Scientist: How does an antibody grip a site made largely of loops, where prolines and an aromatic ring lie among small polar residues and exposed backbone? The target is a bacterial thioredoxin family protein: MNKNKLRIELLLASPPTGKCQKLLNMVESIKDEVDRDVKLDVYFAGSSNTKTPSEGYKKAVRSKRIRIPASFVNGEKFSEKKIPKKEDFINKISQY

The starting Fv is: VH: QVQLVQSGAEVKKPGSSVKVSCKASGGTFSDLTISWVRQAPGQGLEWMGGISVYFDGANYAQKFQGRVTITADESSAYMELSSLRSEDTAVYYCATIYDSQDHPTIAYWGQGTLVTVSS VL: DIQMTQSPSTLSASVGDRVTITCRASQNIYKSLAWYQQKPGKAPNLLIYKASKLQTGVPSRFSGSGSGTEFTLTISSLQPDDLATYYCQQSFDGFTFGQGTKVEVK

A model of the two together, with the target as the first chain:
């Protein structure tokens, strides 16, 4: 299938905070810059939606220890609480 | 399919506290974020805060920080407002957050609870 | 906190008129703005999300525009059923409502 496909998942507060918006804006910028088919799934804590989370996302949320905002790349948790540097996020993406 | 039913109207004296309940049915309560919004007579809507039930995490608007406490149990959320004043007379709503295409919106409102603060 | 300022506070118009309500944010909120309609004695209902997206079931005479700090709700042809108060609400950092615009139909 599409081997260039990349999934990014973000877990944000409800309502989001400025920190959440900073992370979302960074990821949307990355999505526009990389030559990849990026699927971005945004989850607002405790909101209704129809999306199907990755197994890694579900495991992290089920632990009750994940700190918001959080990011996942292809189901692997990449960041929580602190907003990563954009270059570090791009470097993480390149590993897939 | 979530339905929110709030506790009944209350009359309170200045300086007291009020605790309004919000019971959820028709869904999985632990998956919800419950927001609290009030509206004084003839006035606009004012977001007070909310709680993400599963994470047991409450957030408060700056105006209400220190006077409001939002909690939840198995099937209900609660909003307690302390040190009541006459300007706290309002209808108090609970509501859920809905994800409108990656935009969090306030949806599925309870019926409202009138709290009257008078001497 | 992000402040939301609506104008006008009250508006009276005839059936068929084009009605415009404006909302200004104290800082850039991009398109993180919703419009709600509240009829007397009822809880608010969502009309518009993402500044310009029409909620399912909302009549097409309602439209929203704007981004950044300036936003507009337009009713292209006012109907008697549009008697209500309208609120903008930002969701960029917390939730903040505008003070509301009461629309009266002549």
């Amino acid at each position: 299938m599409n081997k260039n496909k990349l999934r990014i998942e973000l877990l944000l507060a409800s309502p989001p905070t400025g920190k959440c918006q900073k992370l979302l804006n960074m990821v949307e910028s990355i999505k526009d810059e990389v030559d990849r088919d990026v699927k971005l799934d945004v989850y607002f804590a405790g909101s209704s939606n129809t999306k199907t989370p990755s197994e890694g996302y579900k495991k992290a949320v089920r632990s009750k220890r994940i700190r918001i905002p959080a990011s996942f790349v292809n189901g692997e948790k990449f960041s929580e609480k602190k907003i990563p540097k954009k270059e570090d996020f791009i470097n993480k993406i390149s590993q897939y | 399919q979530v339905q929110l039913v709030q506790s009944g109207a209350e009359v309170k004296k200045p300086g007291s506290s009020v605790k309004v309940s919000c019971k959820a049915s028709g869904g999985t309560f632990s998956d919800l974020t419950i927001s609290w919004v009030r509206q004084a007579p003839g006035q606009g809507l004012e977001w007070m805060g909310g709680i993400s039930v599963y994470f047991d995490g409450a957030n408060y608007a700056q105006k209400f920080q220190g006077r409001v406490t939002i909690t939840a149990d198995e099937s209900s959320a609660y909003m307690e407002l302390s040190s009541l004043r006459s300007e706290d007379t309002a209808v108090y709503y609970c509501a859920t957050i809905y994800d409108s295409q990656d935009h969090p919106t306030i949806a599925y409102w309870g019926q409202g609870t009138l709290v009257t603060v008078s001497s | 906190d992000i402040q939301m300022t609506q104008s006008p506070s009250t508006l009276s118009a005839s059936v068929g008129d084009r009605v415009t309500i404006t909302c200004r944010a104290s800082q850039n909120i991009y398109k993180s703005l919703a419009w709600y309609q509240q009829k007397p004695g009822k809880a608010p209902n969502l009309l518009i999300y993402k500044a310009s997206k029409l909620q399912t079931g909302v009549p097409s005479r309602f439209s929203g525009s704007g981004s950044g700090t300036e936003f507009t709700l337009t009713i292209s042809s006012l109907q008697p059923d549009d008697l209500a108060t309208y609120y903008c609400q930002q969701s960029f950092d917390g939730f903040t409502f505008g003070q509301g615009t009461k629309v009266e139909v002549k």

Colleague: Every structure and outcome here is computed, and none is measured. Numbering runs sequentially along each chain; H: and L: mark the antibody's heavy and light chains, and unprefixed residues are the target's.

Scientist: Suppose we swap G to S at position L:94, in CDR-L3. Is that an upgrade?

Colleague: No, it is predicted to be a wash. Both residues form a backbone hydrogen bond with P16, and serine adds no contact. The starting design remains the reference, our best so far.

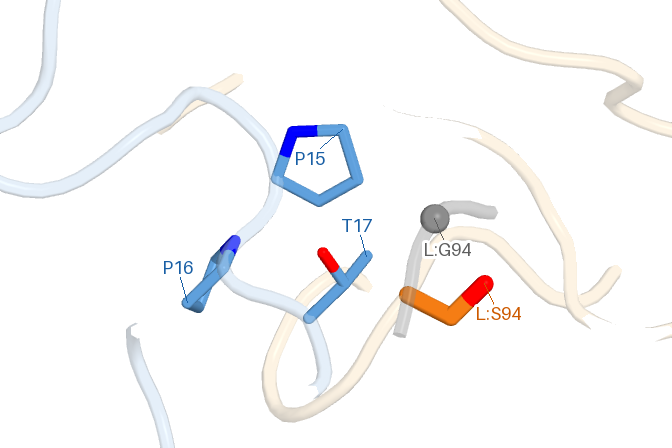
G to S at L:94 near P15, P16 and T17, with the old side chain gray, the new orange and target residues blue. Each close-up shows one of several predicted models, with close polar atoms joined by dashes; the text goes by what most predictions agree on, which may be fewer bonds.

Scientist: Does binding suffer with S to N at L:32, F to Y at L:92 and G to I at L:94?

Colleague: No, predicted binding is comparable, so the reference stays. The Q21 contacts of L:92 and the P16 bond of L:94 persist. L:32, in CDR-L1, stops grazing Q21, while H:D99 gains contact with N49.

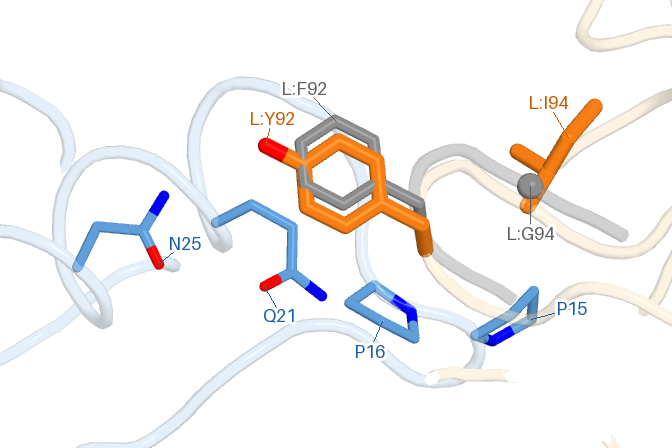
F to Y at L:92 and G to I at L:94, with P15, P16, Q21 and N25.

Scientist: Do D to N at H:99 and F to K at L:95 strengthen binding?

Colleague: No, predicted binding weakens sharply, with no reliable pose. In the reference, H:D99 in CDR-H3 lies against F44, and L:F95 against P15. Lysine may be a poor partner for a nonpolar proline ring, but either swap could be responsible.

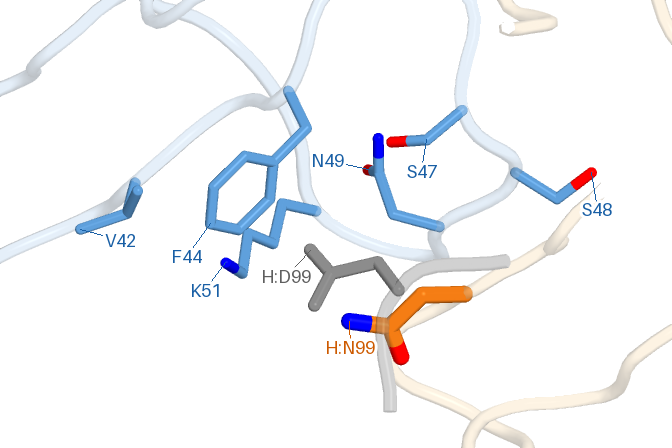
D to N at H:99, overlaid on the earlier pose, near F44, S48 and N49.

Scientist: Would P to V at H:104 improve our hit?

Colleague: No, it is a large predicted setback, and the binder cannot be placed confidently. The proline rests against P16 and F44. Its rigid ring may help shape CDR-H3 in this design.

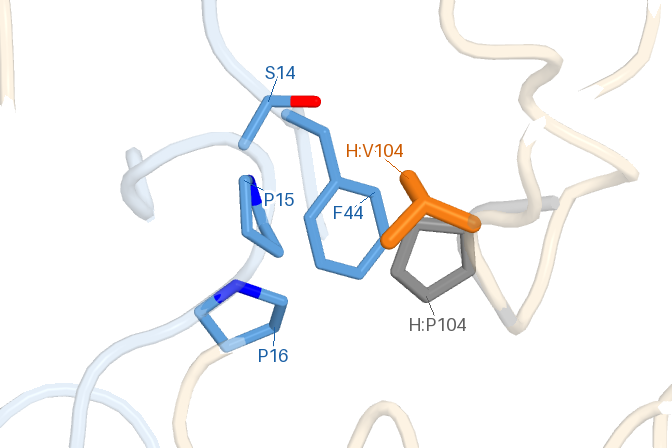
P to V at H:104, with S14, P15, P16 and F44.

Scientist: Suppose we try P to R at H:104 with S to T at L:91. An upgrade?

Colleague: No, a steep predicted downgrade, again without a dependable pose. L:S91 only brushes P16 and Q21. A long, charged arginine seems ill suited to the spot by P16 and F44, though its effect is not isolated.

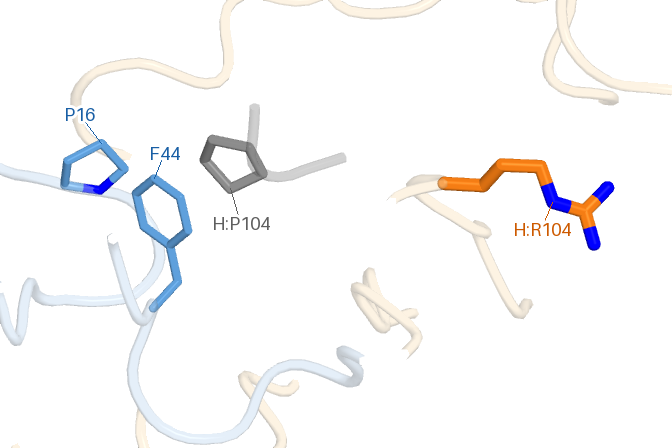
P to R at H:104, overlaid on the earlier pose, with P16 and F44.

Scientist: Is it true that S to N at L:32 with G to L at L:94 binds more poorly?

Colleague: No, it is predicted to bind more strongly and becomes the reference. L:L94 keeps the P16 backbone bond and adds nonpolar contact with P15, which neither serine nor isoleucine makes. L:N32 loses its touch on Q21, and H:D99 meets N49. Both of those also occur in the level second round, so leucine is the likelier contributor.

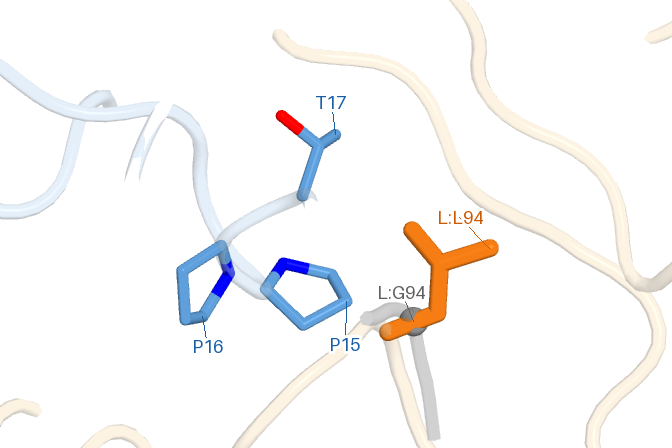
G to L at L:94, with P15, P16 and T17.

Scientist: Do T to L at H:33, Y to M at H:54 and D to I at H:99 bring stronger binding?

Colleague: No, modelled binding is far weaker, and the pose is uncertain. H:T33 in CDR-H1 hydrogen-bonds to the backbone of A45 and G46, H:Y54 in CDR-H2 to that of V61, R62 and K64, and H:D99 to that of S48. Losing two hydroxyls could leave target backbone without partners, but the three swaps cannot be separated.

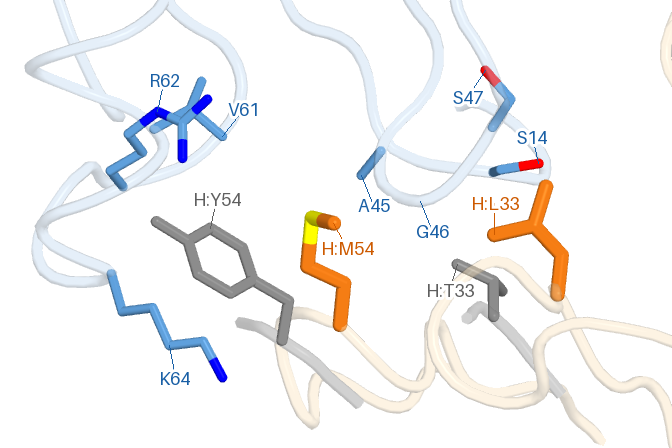
T to L at H:33 and Y to M at H:54, with A45, G46, V61, R62 and K64.

Scientist: Would F to L at L:95 be an improvement?

Colleague: No, the prediction is a major setback, with no trustworthy pose. Proline stacks well against aromatic rings, and leucine, though hydrophobic, probably cannot replace the flat face that L:F95 offers P15.

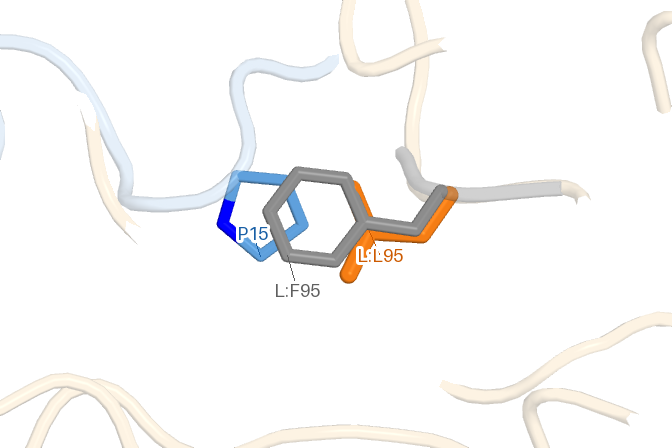
F to L at L:95, overlaid on the earlier pose, with P15.

Scientist: Suppose we combine S to T at H:52 and D to N at H:102. Is that an upgrade?

Colleague: Yes, a predicted upgrade, and both carry forward. In CDR-H2, H:T52 settles against A45, which serine only skims, while H:F55 loses L11. At H:102, a salt bridge to K51 becomes a hydrogen bond. The extra methyl may fill a gap, and a neutral amide costs less to desolvate, but neither is tested alone.

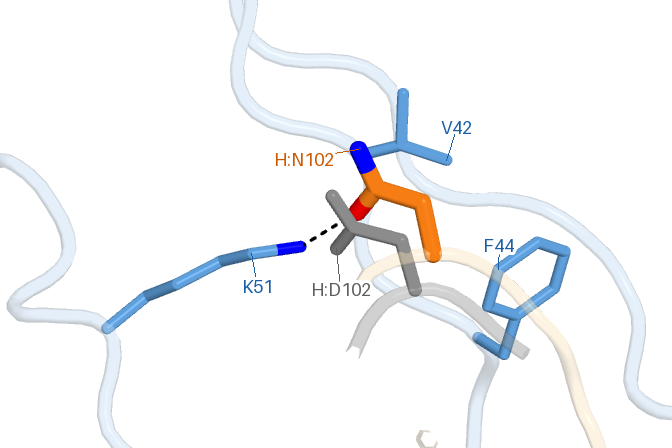
D to N at H:102, with V42, F44 and K51.

Scientist: Am I right that F to V at both H:55 and L:92 weakens binding?

Colleague: Yes, it is predicted to be weaker. H:F55 spans A45, I66 and I68, whereas valine reaches only I68. L:V92 still touches Q21 but loses its backbone hydrogen bond, and L:D93 leaves T17. New contacts, H:N102 with V42 and L:Y30 with N25, apparently do not compensate.

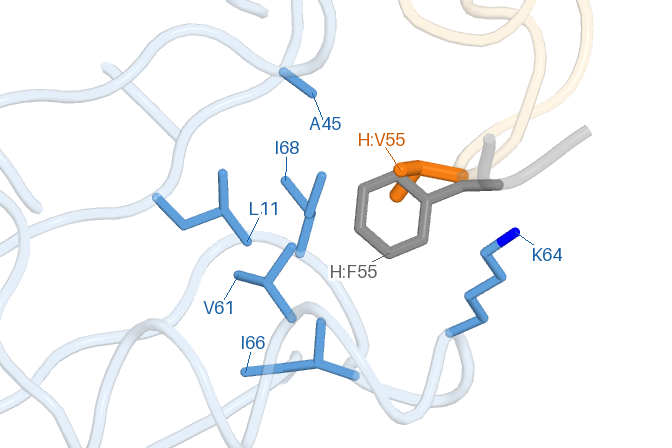
F to V at H:55, with A45, I66 and I68.

Scientist: Do P to W at H:104 and F to Y at L:95 give stronger binding?

Colleague: No, computed binding falls steeply. L:Y95 keeps P15, and tryptophan extends beyond P16 and F44 to L12 through P15 and to Q21. H:T52 also bonds to the S14 backbone. Yet H:T33 loses packing on G46, H:I97 on S14, and H:N102 its K51 bond. The bulk may pry neighbouring contacts apart.

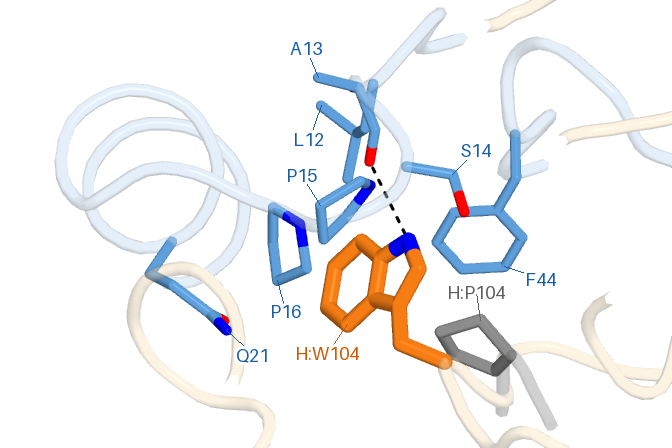
P to W at H:104, with L12 through P16, Q21 and F44.

Scientist: Would I to K at H:97 improve on the reference?

Colleague: No, it is a large predicted setback. This CDR-H3 residue leaves S14 and hydrogen-bonds to S47, which H:D99 now touches too. H:T33 loses G46, and L:L94 loses P15. The long, charged side chain seems to unseat the surrounding fit.

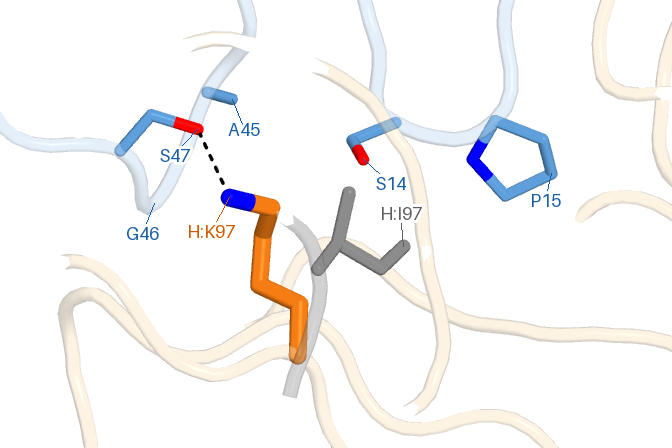
I to K at H:97, with S14, G46 and S47.

Scientist: Suppose we take T to W at H:52 and I to N at H:97. Any gain?

Colleague: No, more of a wash in the predictions, so neither is kept. Tryptophan adds L11, G46, V61 and I68 to A45, and asparagine hydrogen-bonds to S14. But H:T33 loses S14, H:Y54 its packing on V61, and H:F55 loses A45. Gains and losses plausibly cancel.

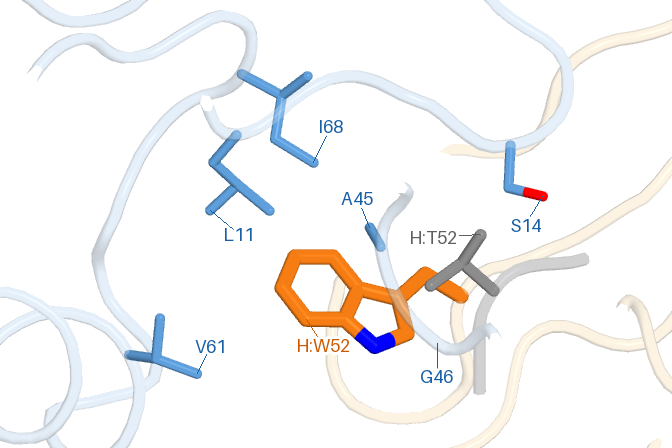
T to W at H:52, with L11, A45, G46, V61 and I68.

Scientist: Is binding poorer with Y to H at H:98, P to V at H:104 and F to Y at L:92?

Colleague: No, it is predicted to be stronger, and this is the new reference. H:98 still just grazes S47 and S48. H:V104 keeps F44 and trades P16 for P15. L:Y92 holds Q21 and adds a hydrogen bond to N25. Earlier, this valine fares badly and this tyrosine makes no such bond, so context seems to matter. The contacts do not explain the valine's reversal.

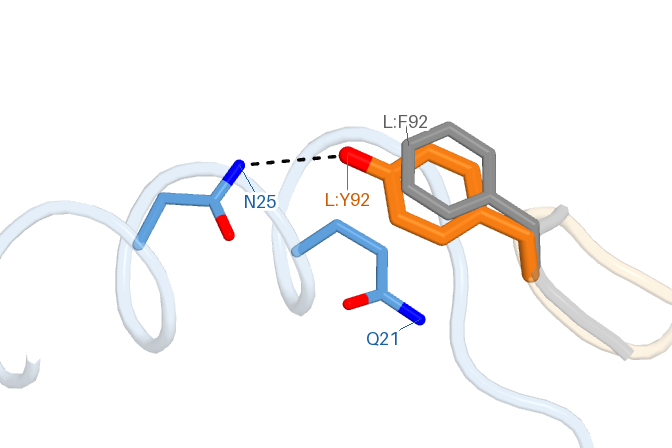
F to Y at L:92, with Q21 and N25.

Scientist: Do D to N at H:31 and I to V at H:97 tighten binding?

Colleague: No, predicted binding matches the reference, which stands. H:31 stays marginal beside G46 and S47, and the shorter valine only brushes S14. H:N102 gains F44, while H:Y54 loses its R62 bond and H:V104 loses P15.

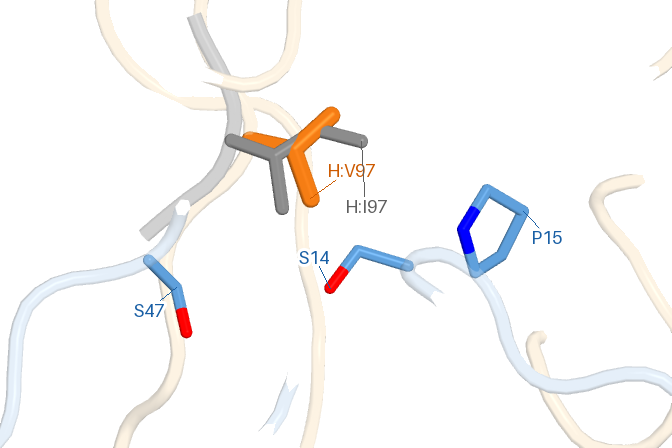
I to V at H:97, with S14, P15 and S47.

Scientist: Would F to P at L:95 improve our hit?

Colleague: No, it is a severe predicted setback, leaving the pose unresolved. Proline removes the aromatic face from P15 and may also distort CDR-L3.

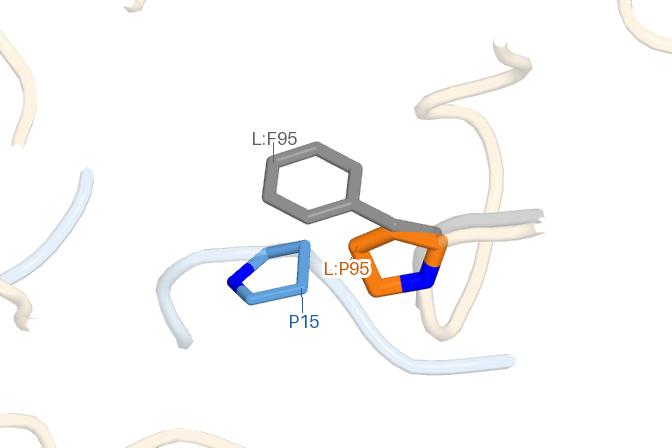
F to P at L:95, overlaid on the earlier pose, with P15.

Scientist: Suppose we swap Y to Q at L:30. Is that an upgrade?

Colleague: Yes, a predicted upgrade, and it is kept. In the reference, this CDR-L1 tyrosine has no lasting contact, while glutamine hydrogen-bonds to N25, perhaps because its flexible amide pairs readily with another. L:L94 gains T17 as L:D93 loses it, and L:Y92 gives up its backbone bond to Q21.

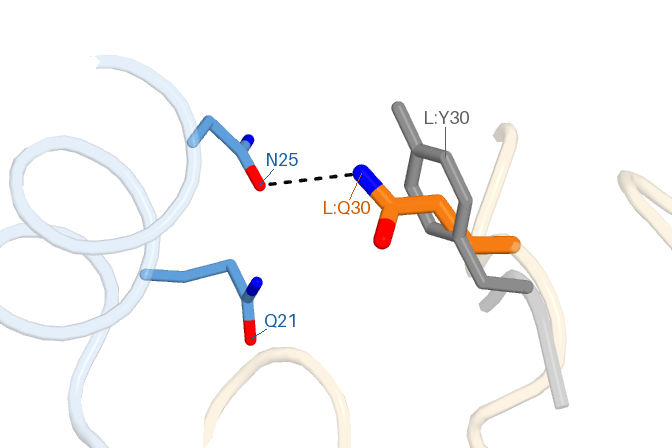
Y to Q at L:30, with Q21 and N25.

Scientist: Which design is best overall?

Colleague: That last one, predicted to bind far better than the start, with a confident interface: VH: QVQLVQSGAEVKKPGSSVKVSCKASGGTFSDLTISWVRQAPGQGLEWMGGITVYFDGANYAQKFQGRVTITADESSAYMELSSLRSEDTAVYYCATIHDSQNHVTIAYWGQGTLVTVSS VL: DIQMTQSPSTLSASVGDRVTITCRASQNIQKNLAWYQQKPGKAPNLLIYKASKLQTGVPSRFSGSGSGTEFTLTISSLQPDDLATYYCQQSYDLFTFGQGTKVEVK

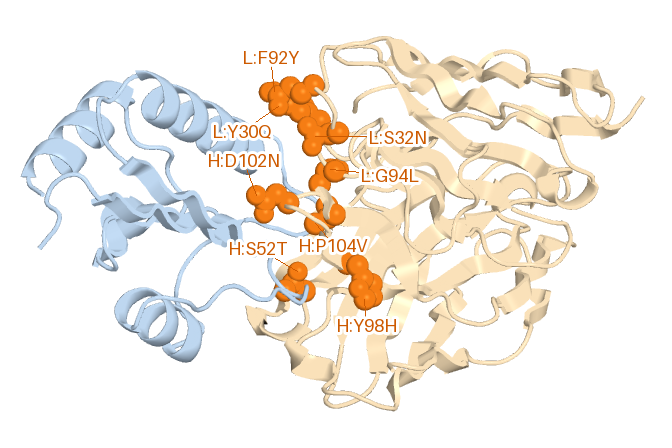
The whole final complex, target pale blue and binder pale orange, with side chains that differ from the start as orange spheres.

Scientist: So what does this target want?

Colleague: The predictions favor a nonpolar cradle for P15, built from aromatic L:F95, framework H:W47, L:L94 and a compact residue at H:104, where valine works only in the later context. They favor keeping the hydroxyls of H:T33 and H:Y54 near exposed target backbone, and the ring of H:F55 across A45, I66 and I68, with H:T52 beside A45. H:97 suits a modest, uncharged residue next to S14. Neutral polar groups serve elsewhere: H:N102 for K51, and L:Q30 and L:Y92 for N25.

They disfavor losing the aromatic ring at L:95, lysine at H:97 and, less certainly, arginine or tryptophan at H:104. Extra contacts appear to help little when they displace existing ones.